Mutating an antibody Fv against an archaeal DUF2283 protein

The target is a DUF2283 domain-containing protein from Archaea: MKVEYDKEADAAYIYLKYPILDGEAKRTIQLNDNIVLDFDKDKKLIGVEILDASSVLNRKALLEVQSS

The starting Fv, with VH and VL each numbered sequentially: VH: EVQLLESGGGLVQPGGSLRLSCAASGFTEFVLRESWVRQAPGKGLEWVSSILPEIGSTYYADSVKGRFTISRDNSKNTLYLQMNSLRAEDTAVYYCAREIRSAIPKGKSSDVWGQGTTVTVSS VL: QAVLTQPASLSASPGASASLTCTLRSGISVGSRRIYWYQQKPGSPPQYLLRYSSGSDKQQGSGVPSRFSGSKDASANAGILLISGLQSEDEADYYCMIAQNNRWVFGGGTKLTVL

The two are predicted to dock like this:
């Protein structure tokens, strides 16, 4: 598992599988403005994108994402 | 390559109804959000409504809430806008748009827009 | 107060650069938003130009020349569209957009004249 945080964009990506290979994501679900879910061919969750992360993540989770 | 084509526009009297359609072809993209955006003659762009296709959540501009209904037929990959109780201020070119995500995630989305269909509400 | 404010018009010379601003109202930080940019020529639909979130999180629209670029000015709370090496075909209306509370919000647009 790998977490990437872009401080300038205030956006995080959680790789549940790393790396995600070209063409490996087969389904994407926009859950709301801030959360996108990426799935592989076997319907397994491989990644989560979090926008506006400082507003979406609780304080403890945000500190962990920012320290990654 | 995704292509969007709107239809269903026309001339209608105030209080009337129209149903707009947006057909999509070239389905190699992940669709995050589908939207209707309108532009009155000589004016700027105004967002009208959106749908999140995977979960079915819908959102409306205050100016159209209660009169317009966005929906999607997944089997035909077609987006609709049902417009009821039309007013003169609804006169515009109506565009459909899709926010698309690439197969490689993180910060990679883009928009595809249709050509527009014209709605004229006039007595 | 409008959510996004763009100057109504801007003029620049061929070969020069134009910097188009999109200012977010107080209470919405440019630092936490993806800024989308569109070009529209008379009689045509809007065309997606680019999206900017950060130097490492940005995307150029298909076929859009590299002389179009995005940035942010945090001190002005604004998104910026820079067009370098201006050409006559760049004369158009330019709109910015953000997603806010599950809505798309457009700026009022800037008419760019190349003289």
């Amino acid at each position: 598992m790998k977490v990437e945080y872009d401080k300038e964009a205030d956006a995080a990506y959680i790789y549940l599988k790393y790396p995600i290979l070209d063409g490996e994501a087969k389904r994407t679900i926009q859950l709301n403005d801030n959360i996108v879910l990426d799935f592989d061919k076997d319907k397994k969750l491989i990644g989560v994108e979090i926008l506006d992360a400082s507003s979406v993540l609780n304080r403890k989770a945000l500190l962990e994402v920012q320290s990654s | 390559e995704v292509q969007l084509l709107e239809s269903g526009g026309g001339l209608v009297q105030p209080g009337g109804s129209l149903r707009l359609s947006c057909a999509a072809s070239g389905f190699t993209e992940f669709v995050l959000r589908e939207s209707w955006v309108r532009q009155a003659p000589g004016k700027g762009l105004e967002w009208v409504s959106s749908i999140l296709p995977e979960i079915g959540s819908t959102y409306y501009a205050d100016s159209v809430k209660g009169r317009f209904t966005i929906s999607r037929d997944n089997s035909k990959n077609t987006l609709y806008l049902q417009m009821n109780s039309l007013r003169a201020e609804d006169t515009a070119v109506y565009y459909c748009a899709r926010e698309i995500r690439s197969a490689i995630p993180k910060g990679k989305s883009s928009d595809v827009w249709g050509q527009g269909t014209t709605v004229t509400v006039s007595s | 107060q409008a959510v996004l404010t763009q100057p109504a018009s801007l003029s620049a010379s061929p070969g020069a650069s134009a910097s188009l601003t999109c200012t977010l109202r107080s209470g919405i930080s440019v630092g936490s938003r993806r800024i989308y940019w569109y070009q529209q020529k008379p009689g045509s639909p809007p065309q997606y130009l680019l999206r900017y979130s950060s130097g490492s999180d940005k995307q150029q629209g298909s076929g859009v020349p590299s002389r179009f670029s995005g940035s942010k000015d945090a001190s002005a709370n604004a998104g910026i569209l820079l067009i370098s090496g201006l050409q006559s075909e760049d004369e158009a209306d330019y709109y910015c957009m953000i997603a806010q509370n599950n809505r798309w919000v457009f700026g009022g647009g800037t008419k760019l004249t190349v003289l």

All structures and binding outcomes here are computer predictions, not measurements.

1. The first mutant is VH I104E/K106F. Predicted verdict: a large loss against the starting design. Both positions lie in CDR-H3, where VH I104 rests against target D22, and VH K106 forms a salt bridge with target E4 while leaning on target Y13. The mutant cannot be placed reliably on the target, so its contacts are unknown. Adding an acid and removing a base may be costly near acidic target residues, but this pair does not separate the two effects. The starting design remains the current lead.

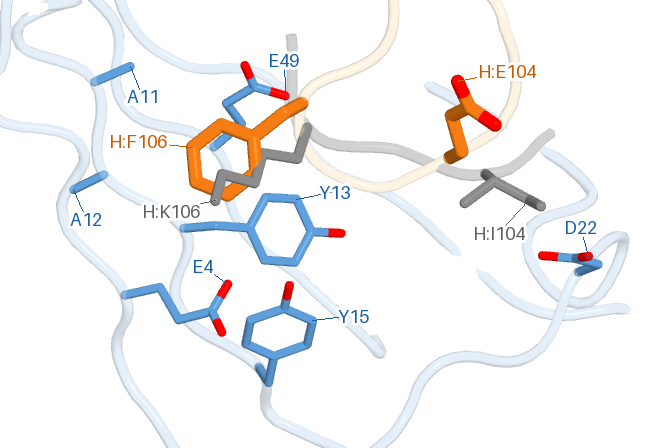
VH I104E/K106F near target E4, Y13 and D22, with old side chains in gray, new ones in orange and target residues in blue. Each close-up shows one of several predicted models, with close polar atoms joined by dashes; the text follows the consensus of the predictions, so the two can differ.

2. With VH I104E/VL S54A, predicted binding comes out about equal to the current lead. VH E104 finds no lasting partner. In CDR-L2, VL A54 still lies against target E8 and A9 but lacks the hydroxyl that bonded to target D6, and the salt bridge from VL R33 to target D52 also goes. Since VH I104E is tolerated here, the loss in mutant 1 probably involves VH K106F. Neither mutation is kept.

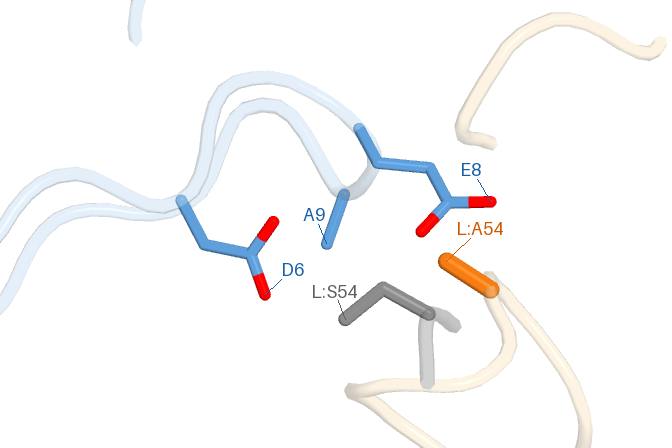
VL S54A beside target D6, E8 and A9.

3. Next is VH E34M/VL R33K, predicted to bind more tightly than the current lead. VH position 34, in CDR-H1, has no stable target contact as either residue. In CDR-L1, the salt bridge from VL R33 to target D52 fades to a glancing contact with lysine, and VH P105 loses its contact with target Y13. These changes do not explain the gain, and neither mutation can take the credit alone. Both are carried forward in the new lead.

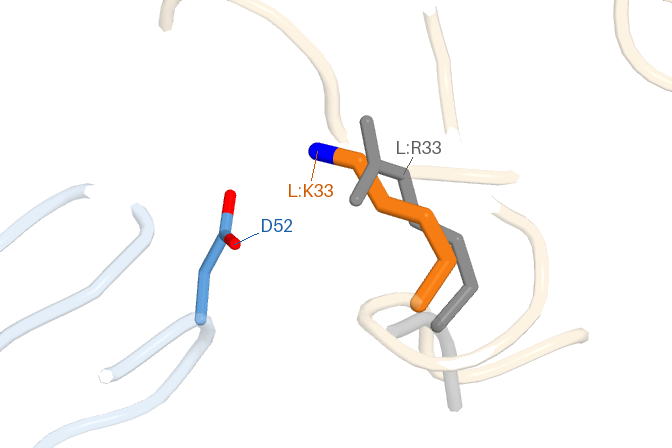
VL R33K beside target D52.

4. Under VL S32G, the predicted affinity hardly moves. In the current lead, this CDR-L1 serine hydrogen-bonds to target D10 and D52. Glycine has no side chain and only grazes those residues and target A9, while VH P105 regains target Y13. The serine's bonds seem to be worth little overall, as is common when water can supply similar ones. The lead is unchanged.

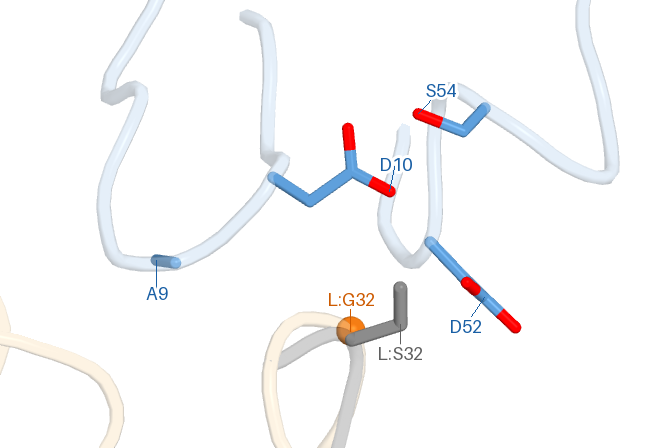
VL S32G among target A9, D10 and D52.

5. Under VH L32Y/VL S56H, modelled binding to the target is much worse. VH L32 in CDR-H1 sits against target T28 and Q30, and VL S56 in CDR-L2 hydrogen-bonds to target D6. No dependable bound structure emerges for the mutant. Each mutation puts a ring in place of a smaller side chain, so crowding is plausible at either site. The pair is dropped.

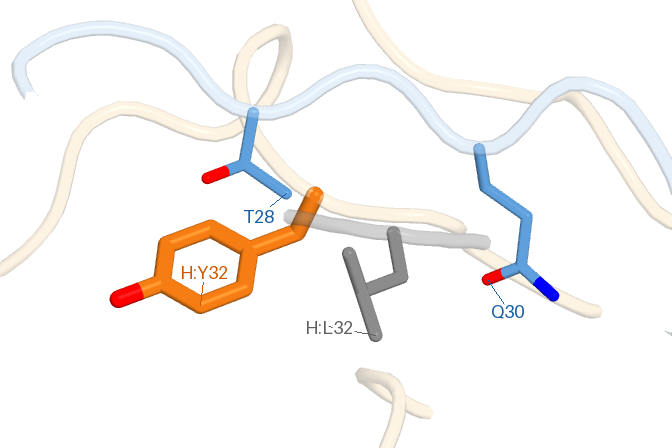
VH L32Y, laid onto the earlier design's pose, near target T28 and Q30.

6. The mutant is VL G31M/K33N. Predicted verdict: a large loss. In CDR-L1, VL G31 brushes target E8, A9 and D10, and VL K33 brushes target D52; neither replacement holds a contact. In neighboring CDR-L2, VL Y52 and the backbone of VL G55 both lose hydrogen bonds to target E8. Replacing a flexible glycine, or removing a positive charge, may shift how VL meets this acidic patch. The current lead stays.

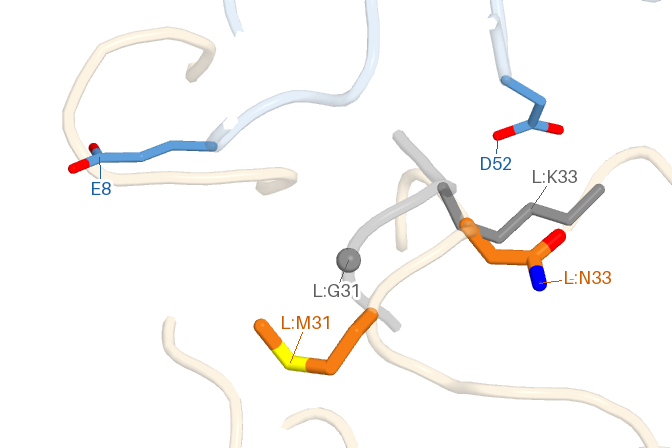
VL G31M/K33N with target E8 and D52.

7. With VL S53K, computed binding comes out far weaker than for the current lead. This CDR-L2 serine makes only light contact with target E8 and A9, and the lysine mutant yields no trustworthy pose. A positive charge might seem to suit such an acidic region, but the result suggests that a long side chain fits poorly here. Serine is retained.

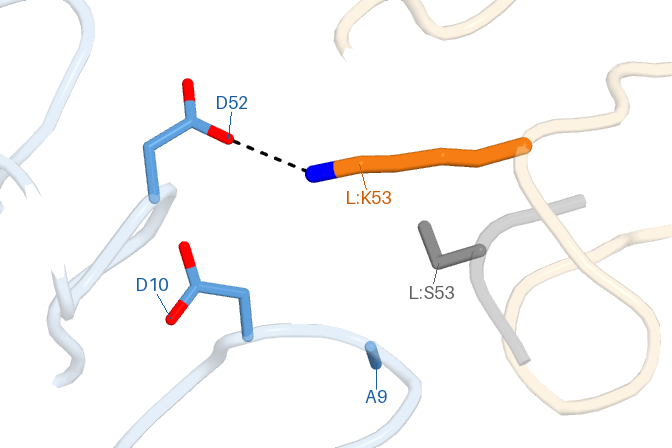
VL S53K near target A9, D10 and D52.

8. Next is VH I55F/K106W, predicted to bind far more loosely than the current lead. VH I55 in CDR-H2 makes a hydrophobic contact with target L31, while VH K106 pairs with target E4 and lies along target Y13. The mutant's placement is too uncertain to read contacts from. Aromatic bulk at either site, or the lost charge, could be responsible. Neither mutation is kept.

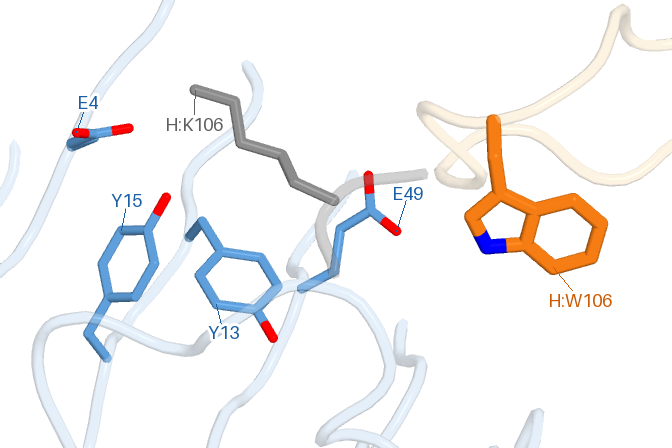
VH K106W, laid onto the earlier design's pose, near target E4, Y13, Y15 and E49.

9. Under VH I55L/VL N101D, the predicted affinity moves downward. VH L55 keeps the contact with target L31 and adds target I29. In CDR-L3, VL D101 preserves the backbone hydrogen bond to target D33. No lost contact accounts for the drop. One possibility is repulsion between the new aspartate and target D33, although an effect of the leucine cannot be excluded. The lead is unchanged.

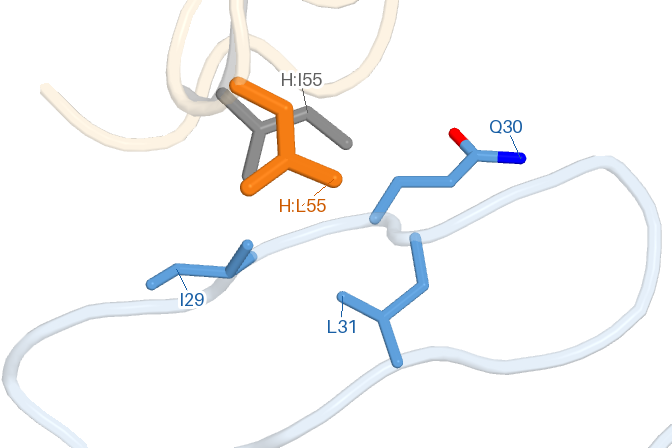
VH I55L beside target I29, Q30 and L31.

10. Under VL S53R, modelled binding to the target is much worse. The serine's light contact with target E8 and A9 gives way to a complex that cannot be predicted with confidence. Arginine is long and positive, like the lysine of mutant 7, so these results cannot distinguish a problem of size from one of charge. Serine stays.

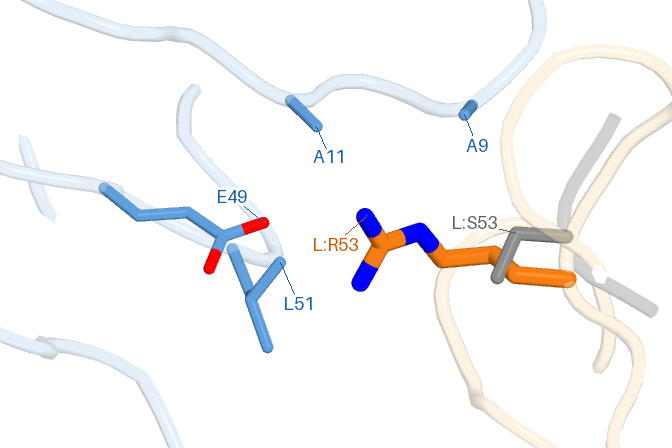
VL S53R near target A9, A11, E49 and L51.

11. The mutant is VH A103P/VL S32G. Predicted verdict: a gain. In CDR-H3, VH P103 skims target G23 and A25 just as alanine does, and VL G32 again gives up the hydrogen bonds to target D10 and D52. Because VL S32G alone is neutral on the same lead in mutant 4, the gain points to the proline, by itself or together with the glycine. No new contact explains it, but proline restricts the backbone and may hold the loop in a shape suited to binding. Both mutations enter the current lead.

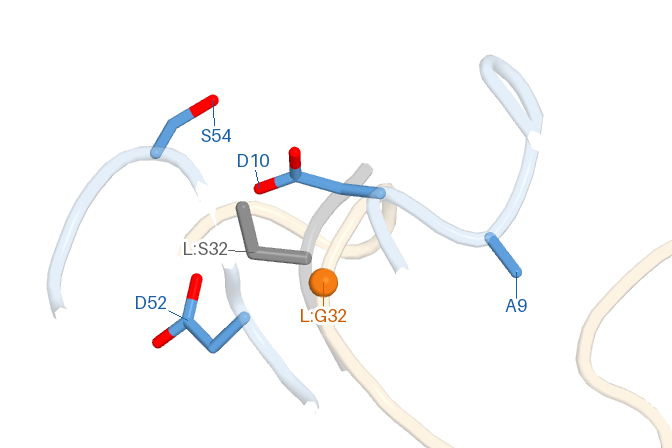
VL S32G with target A9, D10 and D52.

12. With VL A99S, predicted binding comes out stronger than for the current lead. The CDR-L3 alanine scarcely reaches target D33, whereas serine hydrogen-bonds to it. A hydroxyl gives the carboxylate a partner with little added bulk, which probably underlies the gain. Elsewhere, VL K33 forms a salt bridge with target D52, while VH R101 loses its packing against target T28, as does VH K106 against target Y13. This mutant becomes the current lead.

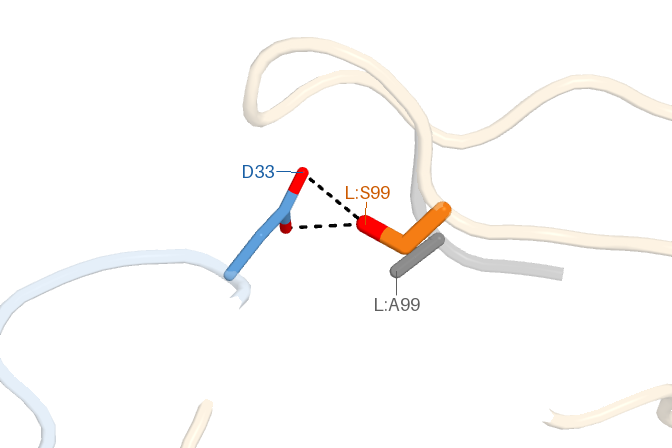
VL A99S beside target D33.

13. Next is VH E29F/VL S53K, expected to bind far more loosely than the current lead. VH E29 in CDR-H1 only grazes target K26, as VL S53 does target E8 and A9. The mutant has no reliable pose. VL S53K causes a large loss by itself in mutant 7 and could do so here, so little is learned about VH E29F. Both are dropped.

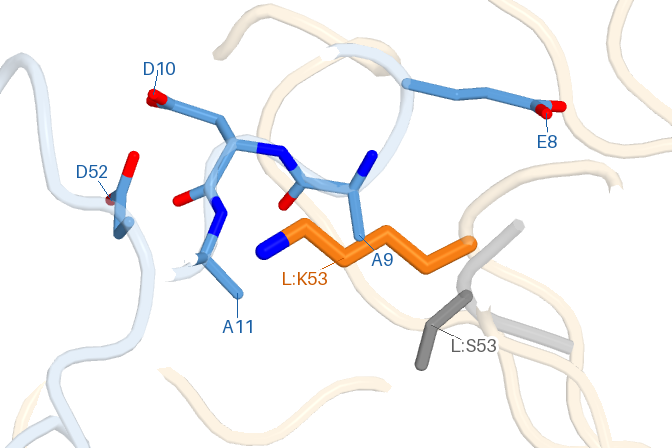
VL S53K, laid onto the earlier design's pose, near target E8, A9, D10 and D52.

14. Under VH I104E, the computed affinity moves downward. In the current lead, VH I104 nestles against target Y13 and I20. Glutamate holds neither contact, and VH F30 also loses target R27. A charged group is probably a poor match for this hydrophobic patch. The same mutation is tolerated in mutant 2, perhaps because the isoleucine it replaces there lies against target D22 instead. Isoleucine is retained.

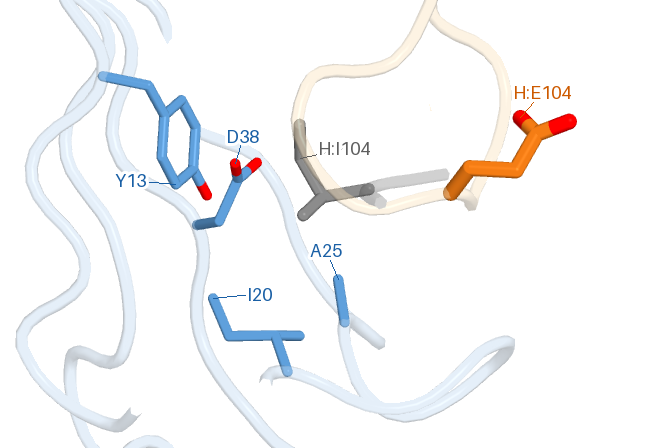
VH I104E among target Y13, I20, A25 and D38.

15. Under VH I104E/K106F, now made on the current lead, predicted binding is much worse. VH E104 again abandons target Y13 and I20. VH K106 has no steady partner in this lead, whereas phenylalanine lies against target E4, A11, A12 and Y13. However, VL K33 loses its salt bridge with target D52, and VL Y52 and VL S54 lose hydrogen bonds to target E8 and D6, respectively. The new packing apparently cannot repay these losses, and the lead stays.

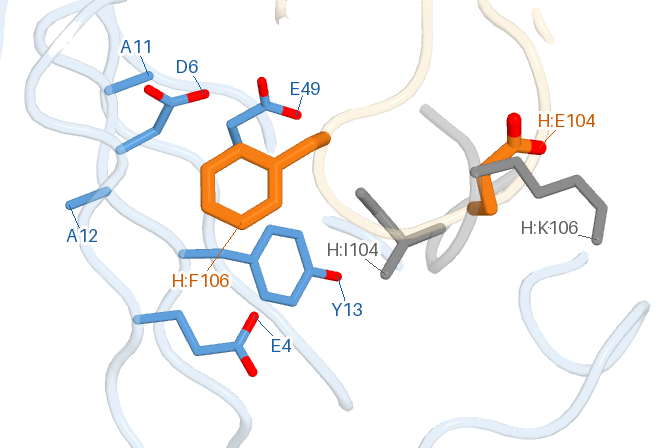
VH I104E/K106F, with the old binder laid onto the new pose, near target E4, A11, A12 and Y13.

16. The mutant is VH K106F alone. Predicted verdict: a loss. Phenylalanine gains contacts with target Y13 and Y15 where lysine holds none, so the contacts do not explain the result. Lysine may contribute a longer-range attraction to the acidic target, which would fit the losses in every mutant with an aromatic residue here. Mutants 14 and 16 each fare less badly than their combination, suggesting that both mutations hurt in mutant 15. Lysine is kept.

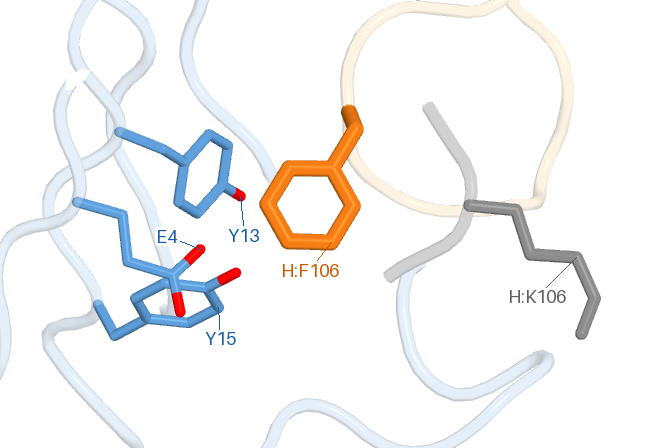
VH K106F, with the old binder laid onto the new pose, near target E4, Y13 and Y15.

17. With VL S53K, modelled binding comes out far weaker than for the current lead. This time the contacts can be read: where serine only brushes target E8 and A9, lysine presses against target A9 and hydrogen-bonds to its backbone. It forms no salt bridge, and the one between VL K33 and target D52 disappears. Accommodating the long, positive side chain may disturb its neighbors. The mutation is not kept.

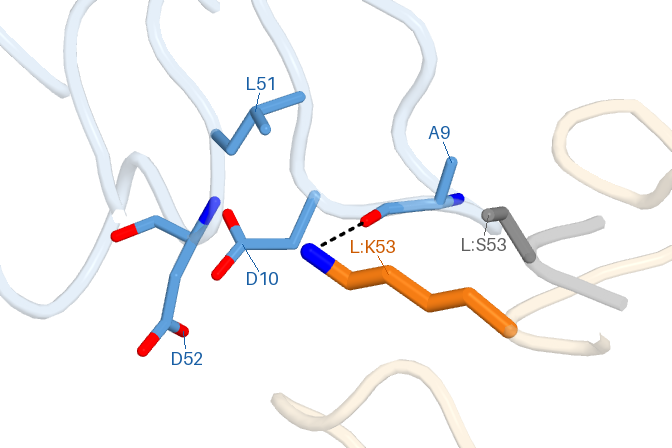
VL S53K among target A9, D10, L51 and D52.

The best design overall is mutant 12, which carries VH E34M/A103P and VL S32G/R33K/A99S and is predicted to bind far better than the starting design: VH: EVQLLESGGGLVQPGGSLRLSCAASGFTEFVLRMSWVRQAPGKGLEWVSSILPEIGSTYYADSVKGRFTISRDNSKNTLYLQMNSLRAEDTAVYYCAREIRSPIPKGKSSDVWGQGTTVTVSS VL: QAVLTQPASLSASPGASASLTCTLRSGISVGGKRIYWYQQKPGSPPQYLLRYSSGSDKQQGSGVPSRFSGSKDASANAGILLISGLQSEDEADYYCMISQNNRWVFGGGTKLTVL

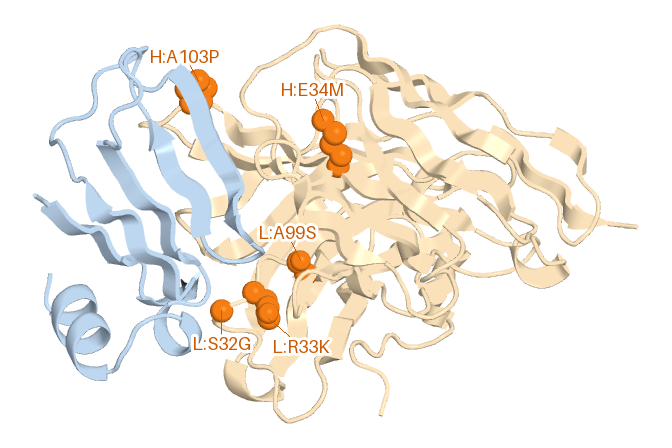
The whole final complex, with the target in pale blue, the binder in pale orange and side chains that differ from the start as orange spheres.

The predictions favor a binder that meets this target's acids with well-placed bases and hydrogen-bond donors. VH R101 pairs with target D38 and E49, VH R33 with target D33, and VL K33 with target D52. VL Y52, S54, G55 and S56 bond to the patch formed by target D6 and E8, while VL S99, N101 and N102 gather around target D33. Nonpolar side chains supply packing: VH F30, L32, L52 and I55 line the target stretch from A25 to L31, and VH I104 covers target Y13 and I20. Many of these roles rest on modelled contacts alone, without a single mutation to test them.

Among the mutations, the predictions favor a small hydroxyl at VL 99 and proline at VH 103, the latter seen only alongside VL G32. They also favor keeping a hydrophobic residue at VH 104, lysine at VH 106 and serine at VL 53. They argue against glutamate at VH 104 once it faces the hydrophobic patch, an aromatic ring at VH 106 and a long basic side chain at VL 53, even where the replacement adds contacts.